Fitting a minibinder to a sulfocyanin-like protein

A single histidine stood out at this binding site, the only helical residue in a patch of loops rich in glycine, methionine and proline. The target was a sulfocyanin-like C-terminal domain-containing protein from Deinococcales, and the binder was a helical miniprotein of 64 residues.

Target sequence: MKKILFVAGLLMLGQASAATYVSNDAATKTATITVNAGEGSDNGGLNFNGADHGKKGFTIPAGWTVKMVFKNVGMMPHSAVVTKGATLPSSITEKDAAFAKAYTSKLAGGIAGGSKAETVVFKVGKAGTYNLVCGVPGHGLGGQYVGFMVSGTAKTASFK

Starting binder: MTKPEKAFVKHMVKNMGYTEKQAKEQVKDHPKFWKKMAEFQEANGGKLPKKPAEVYKAFREYMR

The predicted pose of the binder on its target:
Amino acid sequence: MKKILFVAGLLMLGQASAATYVSNDAATKTATITVNAGEGSDNGGLNFNGADHGKKGFTIPAGWTVKMVFKNVGMMPHSAVVTKGATLPSSITEKDAAFAKAYTSKLAGGIAGGSKAETVVFKVGKAGTYNLVCGVPGHGLGGQYVGFMVSGTAKTASFK
Amino acid sequence: MTKPEKAFVKHMVKNMGYTEKQAKEQVKDHPKFWKKMAEFQEANGGKLPKKPAEVYKAFREYMR
């Protein structure tokens, strides 16, 4: 009787792999990050990986390469760009990117829901606090952003 | 653009941070999605929340 409850608890832990948004390769200093735009209904679908308003964020070791696997899993058009600083402009272009090529193939126009995933490769630069923001007008100001911290001390990338 | 689509473009520019050019590009690039948004606005008597997240939350419920 006492052992039955322990077995049931272990079965509930088996689903953790579906929530992984970061894969590290320390030998190549590369983080593969998953960015699912519109994952679930939180914030009306204006989210990344179910997070909004900077409630969660990526941390990337300084000087690493990021492979961003972007997928629009929501209903609305979405995009992603790593922007400088905490200010969220209502209109975002490639010039607002903090790092060269740190954006999806479309920004303001957005990528349609259900489109094939995009892999965007860029090198992060200087340590600092940035945001990963949807470039579709109104989405960033509507809370579609997560943190993007470039850390001089972190040894691995994470999403928390 | 249809008359309902033109009305939603006006809403996007006034309330949702779009320029007119950006709003027209959205309709061109995502015609099925924005056709449904325009129908939703019309069904709601042209009265939608100003906050984008609230608009999209209501629209998701409309589409169910």

All structures and outcomes here were computed, not measured, so every verdict on binding is a prediction.

At the start, the binder's Tyr18 and Gln22 rested on the target's Pro137, while Gln26 and His30 hydrogen-bonded to the target backbone between Ala108 and Gly110. The binder's Phe33 covered the target's Met75, Met76 and Pro77, and its fourth helix reached across to that histidine, His139. A script chose the mutations, always making them on the best design so far, called the template.

Trial 1. With histidine 30 to asparagine and proline 52 to methionine, the interface was predicted to become weaker. The binder's loop residue His30 had bonded to the backbone of the target's Gly109 and Gly110 and touched Pro77, Ile111 and Ala112, while Pro52 had met the target's Gly138. The variant could not be placed reliably, leaving the cause open, and the template stayed.

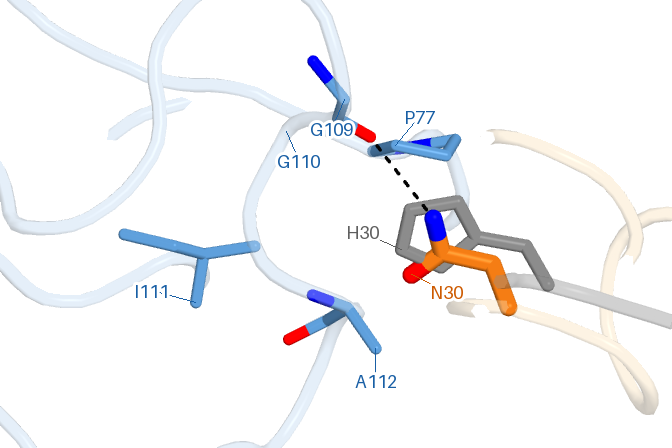
Histidine 30 to asparagine, with the old side chain in gray, the new in orange, and target residues including Pro77, Gly109 and Gly110 in blue. Here and below, any dashes link polar atoms that lie close in one sampled model; the description keeps to bonds found in a majority of the models.

Trial 2. Carrying proline 52 to methionine and arginine 60 to phenylalanine, the binder was expected to track the template closely. On helix 4, Met52 extended its reach to the target's Leu46 and His139, and Phe60 added the target's Gly44 and Gly45 to Ser41 and Met75. However, the binder's His30 lost the target's Ile111 and its bond to Gly110, and Tyr56 traded His139 for Gly44. Gains and losses may have cancelled, and neither mutation was kept.

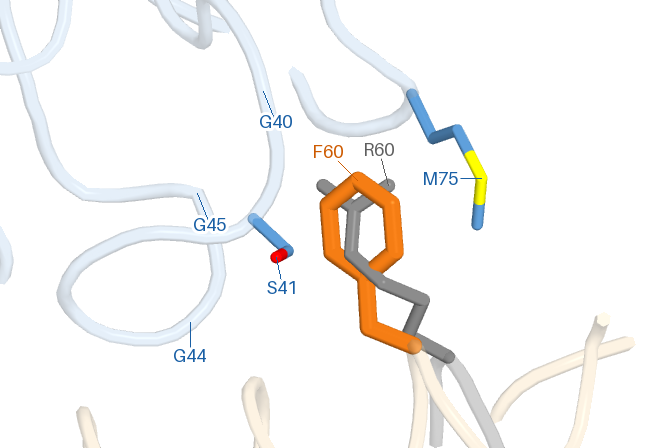
Arginine 60 to phenylalanine beside the target's Ser41, Gly44, Gly45 and Met75.

Trial 3. Against the template, the variant with tryptophan 34 to tyrosine, proline 52 to methionine and arginine 60 to phenylalanine won by a wide margin on predicted affinity. Only Tyr34, on helix 3, distinguished it from trial 2, so that mutation made the difference in this combination. Like tryptophan, it merely grazed the target's Pro77, but the binder's His30 now kept its bond to the target's Gly110. The smaller ring perhaps let the binder settle better. This became the template.

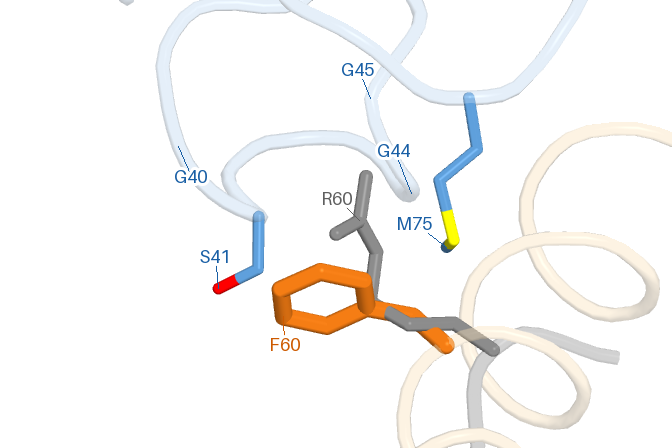
Arginine 60 to phenylalanine, shown with the target's Ser41, Gly44 and Met75.

Trial 4. Changing tyrosine 18 to arginine and phenylalanine 33 to glutamine seemed to hurt predicted binding badly. The binder's Tyr18 had leaned on the target's Pro137 and bonded to its backbone, and Phe33 had covered the target's Met75 through Pro77. No dependable model of the complex emerged. Charged and polar replacements plausibly suited these greasy surfaces poorly, and both were dropped.

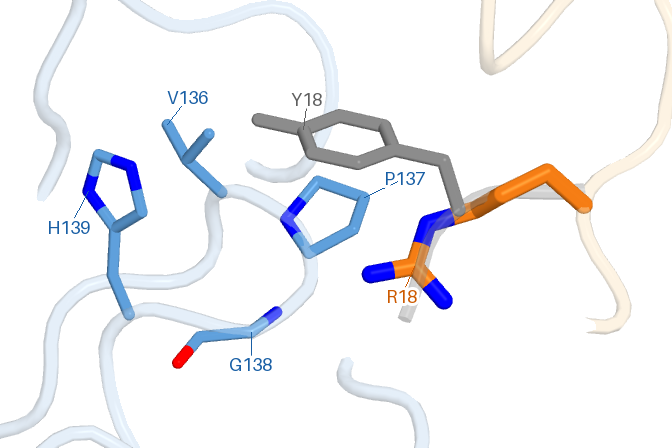
Tyrosine 18 to arginine, overlaid on the earlier pose near the target's Pro137 and Gly138.

Trial 5. Honestly, the mutant with phenylalanine 33 to glycine and tyrosine 34 to phenylalanine looked like a big step backward in the predictions. Its placement was uncertain. Glycine left no side chain to cover the target's Met75, Met76 and Pro77 and may have loosened helix 3, though the lost hydroxyl at binder position 34 could also have mattered. The template was unchanged.

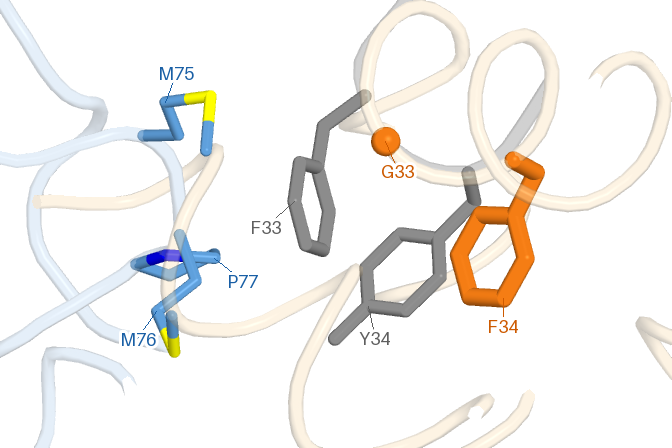
Phenylalanine 33 to glycine and tyrosine 34 to phenylalanine, overlaid on the earlier pose by the target's Met75, Met76 and Pro77.

Trial 6. Lysine 57 to tyrosine with methionine 63 to threonine was predicted to leave the binder about as able to bind the target. Where Lys57 had only brushed the target's Gly44, tyrosine lay against Asn43 and Gly44 and bonded to the Asn43 backbone. Further along helix 4, the shorter Thr63 nearly lost the target's Met75. One change may have offset the other, and neither was carried forward.

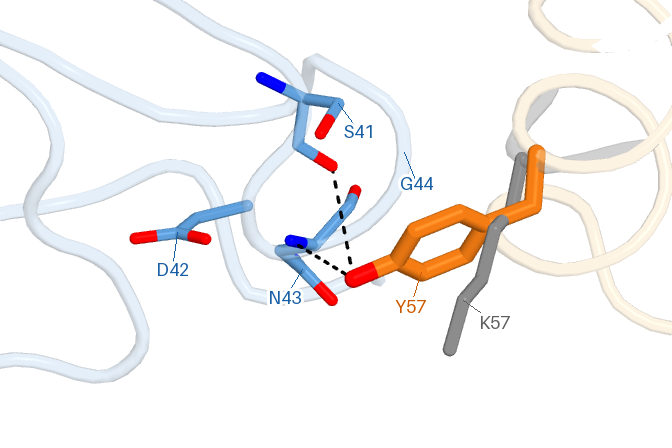
Lysine 57 to tyrosine beside the target's Asn43 and Gly44.

Trial 7. Under tyrosine 34 to phenylalanine, methionine 52 to serine and phenylalanine 59 to tyrosine, the modelled interface grew weaker. The new rings made much the same contacts as the old. Ser52, though, hardly reached the target's Leu46 and Gly138 and missed His139, while the binder's Met63 slipped off the target's Met75. Lost nonpolar contact was a likely cause, and the template stood.

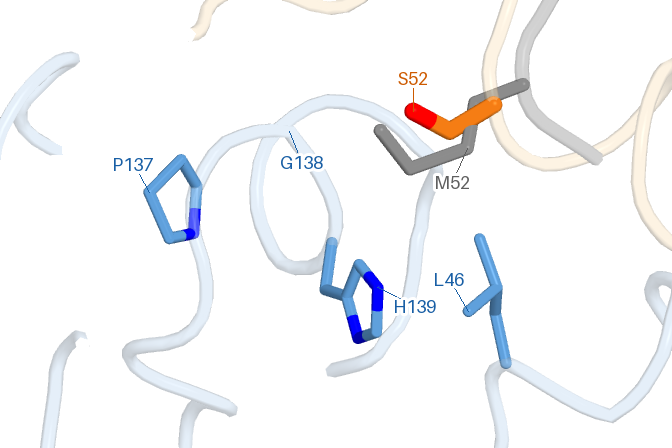
Methionine 52 to serine near the target's Leu46, Gly138 and His139.

Trial 8. With methionine 52 to serine and methionine 63 to phenylalanine included, the binder was expected to fall far short of the template. Phe63 maintained contact with the target's Met75, and the binder's Lys57 picked up the target's Gly44, but Ser52 had no lasting hold on the target. Serine again appeared too short to replace methionine, although it was never tested alone. The pair was discarded.

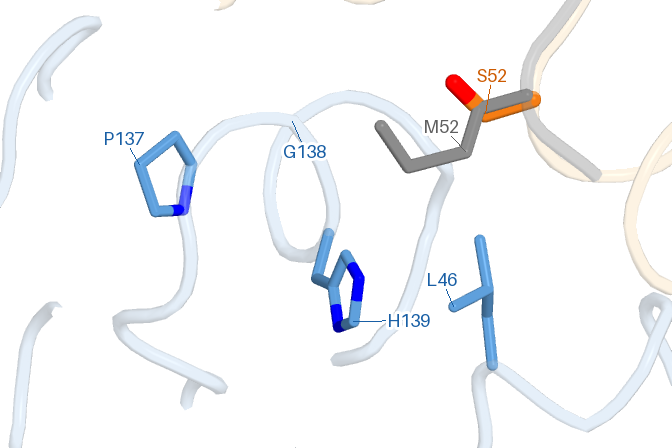
Methionine 52 to serine, with the target's Leu46, Pro137, Gly138 and His139.

Trial 9. The variant with tyrosine 18 to methionine and asparagine 44 to methionine beat the template on predicted affinity. Met18 stayed against the target's Pro137 but gave up tyrosine's backbone hydrogen bond, and binder position 44 had no consistent target contact before or after. The contacts did not explain the gain. A flexible side chain might have fitted the proline better, or Met44 might have steadied helix 3. Both entered the template.

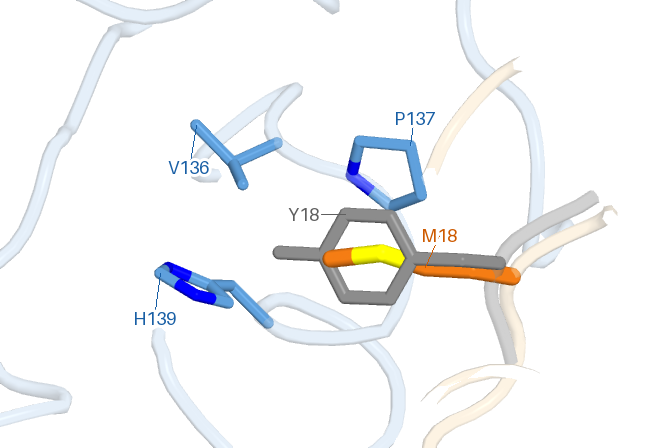
Tyrosine 18 to methionine beside the target's Val136, Pro137 and His139.

Trial 10. Methionine 18 to tyrosine together with histidine 30 to asparagine appeared to do serious harm to predicted binding. Tyr18 recovered its bond to the target's Pro137. Asn30 held on to the target's Pro77 and Gly109 but lost Ala112 and the bond to Gly110, suggesting that the smaller amide could not span the loop as histidine's ring did. The reversal at position 18 may have contributed too, and both were rejected.

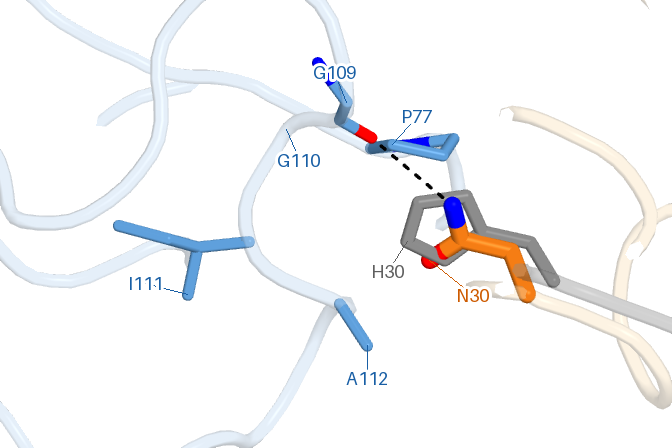
Histidine 30 to asparagine against the target's Pro77, Gly109, Gly110 and Ala112.

Trial 11. The mutant combining glutamine 26 to methionine and histidine 30 to asparagine looked, by prediction, like a major setback. No convincing bound arrangement was found. On helix 2, Gln26 had bonded to the backbone of the target's Ala108 and Gly109, which methionine's side chain could not replicate. Altering His30 as well probably undermined the grip on that whole loop. The template remained.

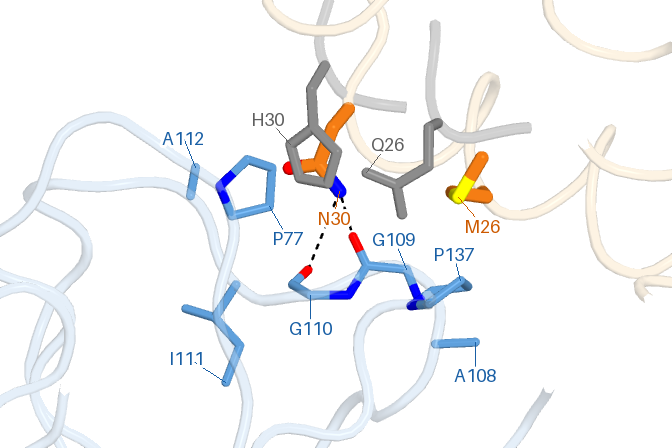
Glutamine 26 to methionine and histidine 30 to asparagine near the target's Ala108, Gly109 and Gly110.

Trial 12. Histidine 30 to asparagine plus methionine 63 to glutamine was expected to leave the binder much less able to bind. The complex could not be modelled with confidence. Since Met63 had no stable target contact in this template, suspicion fell mainly on the loss of His30 and its bonds to the target's glycines. Neither mutation was retained.

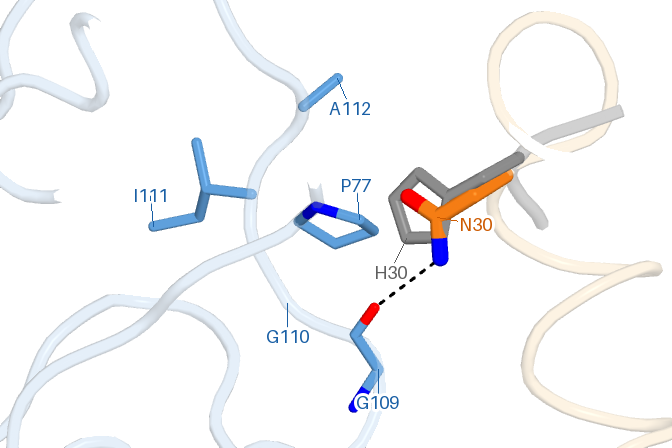
Histidine 30 to asparagine, with the target's Pro77 and Gly109 through Ala112.

Trial 13. Under glutamine 26 to leucine, phenylalanine 33 to tyrosine and phenylalanine 60 to glutamine, the predicted interface became far weaker. Tyr33 and Gln60 touched the same target residues as their predecessors. Leu26 rested on the target's Gly109 and Val136 but could not bond to the Ala108 and Gly109 backbone. Leaving those polar groups unpartnered may have been costly, as may the added polarity beside the target's Met75. The template held.

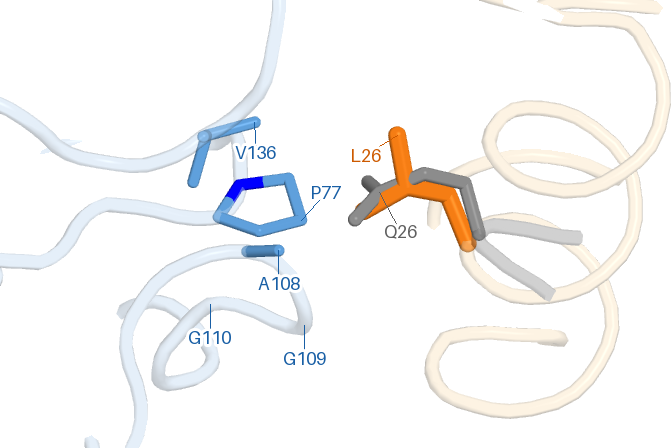
Glutamine 26 to leucine near the target's Ala108, Gly109 and Val136.

Trial 14. Given glutamine 22 to arginine, alanine 53 to methionine and phenylalanine 60 to aspartate, the binder was predicted to underperform the template severely. The original side chains had met the target's Pro137, Asn43, and Ser41 with Met75, respectively. Without a trustworthy model, new charges beside nonpolar surfaces and crowding at Asn43 were only possible explanations. None was adopted.

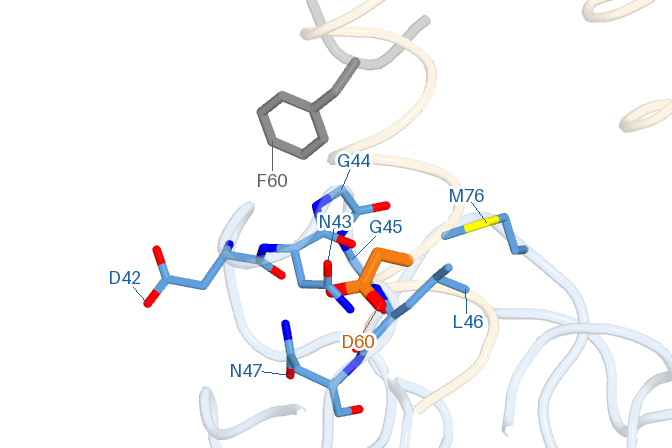
Phenylalanine 60 to aspartate, overlaid on the earlier pose near the target's Asp42 through Asn47 and Met76.

Trial 15. Against the template, the variant with tyrosine 56 to lysine, phenylalanine 59 to histidine and phenylalanine 60 to alanine lost heavily on computed affinity. It found no reliable position on the target. The binder's Tyr56 had covered the target's Gly44 and Met76, and both phenylalanines had met Met75, so helix 4 presumably lost too much of its nonpolar face. The variant was set aside.

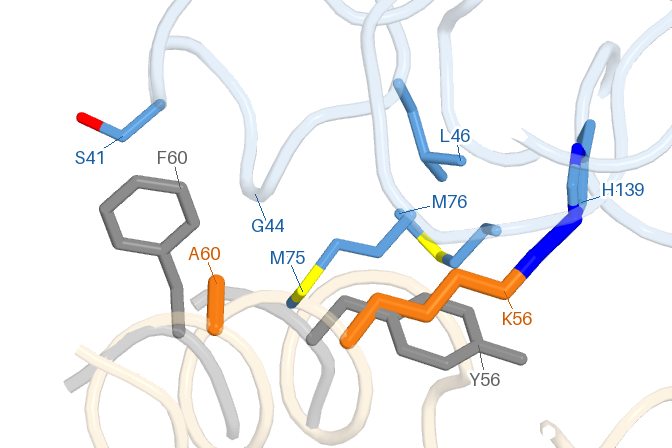
Tyrosine 56 to lysine and phenylalanine 60 to alanine near the target's Gly44, Met75 and Met76.

Trial 16. The combination of glutamine 26 to methionine, tyrosine 34 to glutamine and tyrosine 56 to tryptophan seemed very damaging to predicted binding. How it would sit was unclear. It removed Gln26's hydrogen bonding and the ring at binder position 34, and put a bulkier ring where Tyr56 had met the target's Gly44 and Met76. Any of these could have been responsible, and the template stayed.

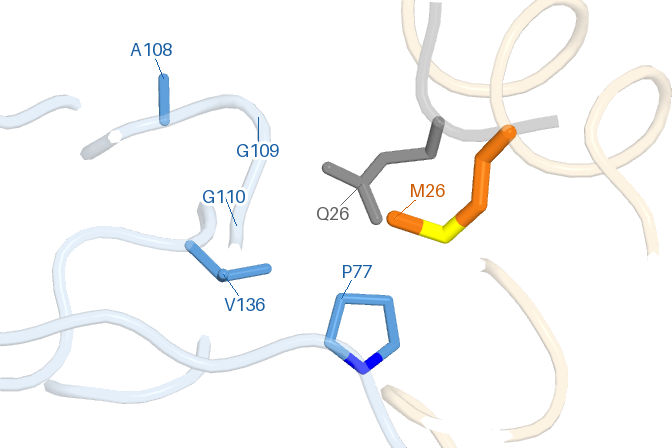
Glutamine 26 to methionine, overlaid on the earlier pose by the target's Ala108, Gly109 and Val136.

Trial 17. The mutant with methionine 16 to glutamate and lysine 57 to tyrosine looked like a long step backward in the modelling. Met16, in a binder loop, had only skimmed the target's Pro137 and Gly138, whereas glutamate touched Gly138 and hydrogen-bonded to His139. Tyr57 met the target's Ser41. Meanwhile the binder's Met52 lost the target's Leu46, Gly138 and His139, so the new bond may have displaced more valuable packing. Both mutations were dropped.

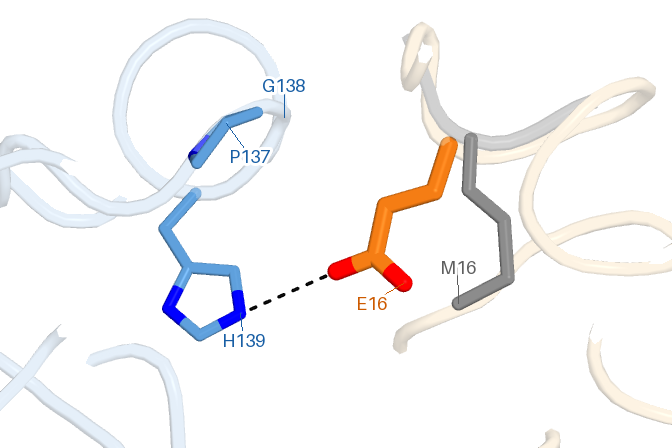
Methionine 16 to glutamate beside the target's Pro137, Gly138 and His139.

Trial 18. Glycine 17 to lysine, methionine 18 to phenylalanine and histidine 30 to asparagine were expected to leave the binder far less able to bind. No credible complex resulted. Replacing Gly17 and Met18 may have distorted the binder loop next to the target's Pro137, but Asn30 had already accompanied poor predictions without them. The template was kept.

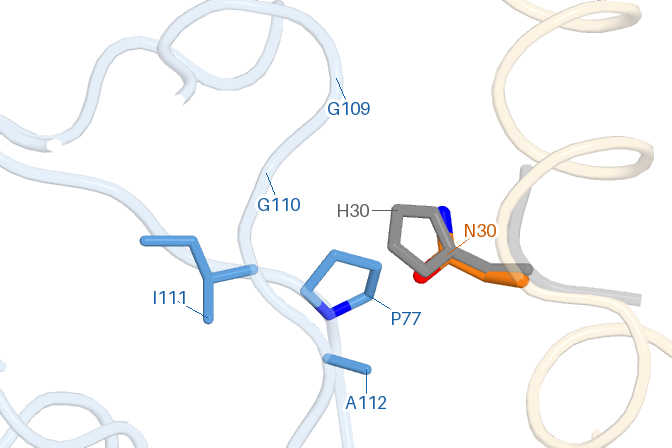
Histidine 30 to asparagine near the target's Pro77, Gly109, Gly110 and Ile111.

Trial 19. Under phenylalanine 33 to valine and phenylalanine 60 to leucine, the interface was predicted to become much stronger. Val33 retained the target's Met76 but released Met75 and Pro77, and Leu60 preserved the contacts with the target's Ser41 and Met75. The binder's Tyr34 now settled onto the target's Met76 and Pro77, and Met37 also reached Met76. Smaller, still nonpolar side chains probably let helix 3 move closer, though neither mutation was isolated. Both were carried forward.

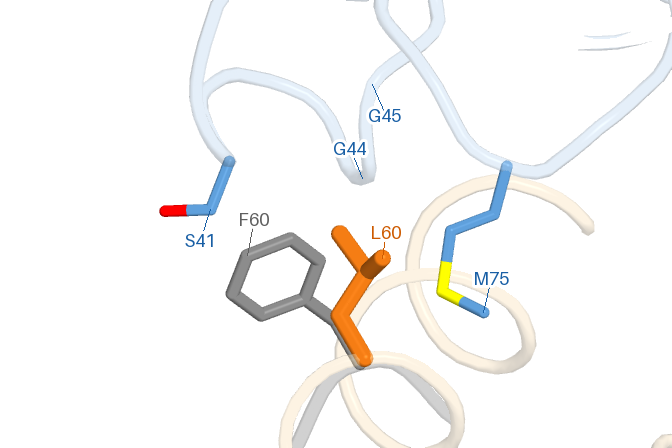
Phenylalanine 60 to leucine beside the target's Ser41 and Met75.

The trial 19 design was the best overall, with a confidently modelled interface and far better predicted binding than the start. It differed from the starting binder at Met18, Val33, Tyr34, Met44, Met52 and Leu60.

Final binder: MTKPEKAFVKHMVKNMGMTEKQAKEQVKDHPKVYKKMAEFQEAMGGKLPKKMAEVYKAFLEYMR

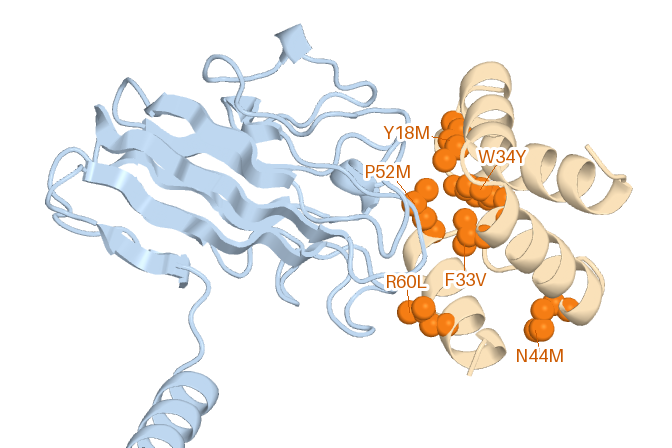
The whole final complex, with the target in pale blue, the binder in pale orange and the side chains changed from the start as orange spheres.

The predictions favored a binder that paired precise backbone hydrogen bonds with a well-fitted nonpolar surface. The target's Ala108 to Gly110 loop was best served by the binder's Gln26 and His30. Every variant replacing either fared worse, though always alongside other mutations.

Around the target's Met75, Met76 and Pro77, fit appeared to matter more than bulk. The favored arrangement had compact Val33, Tyr34 in place of tryptophan, and Met37 on helix 3, joined by Tyr56, Phe59, Leu60 and Met63 on helix 4. A long nonpolar side chain at binder position 52 suited the target's Leu46, Gly138 and His139, while Gln22 covered the target's Pro137 and little Ala53 sat against Asn43.

The predictions argued against glycine or polar side chains at binder position 33, serine at 52, stripping the nonpolar face of helix 4, and adding charge near the target's Pro137 or Met75. Nor did they reward new hydrogen bonds that came with a loss of existing packing.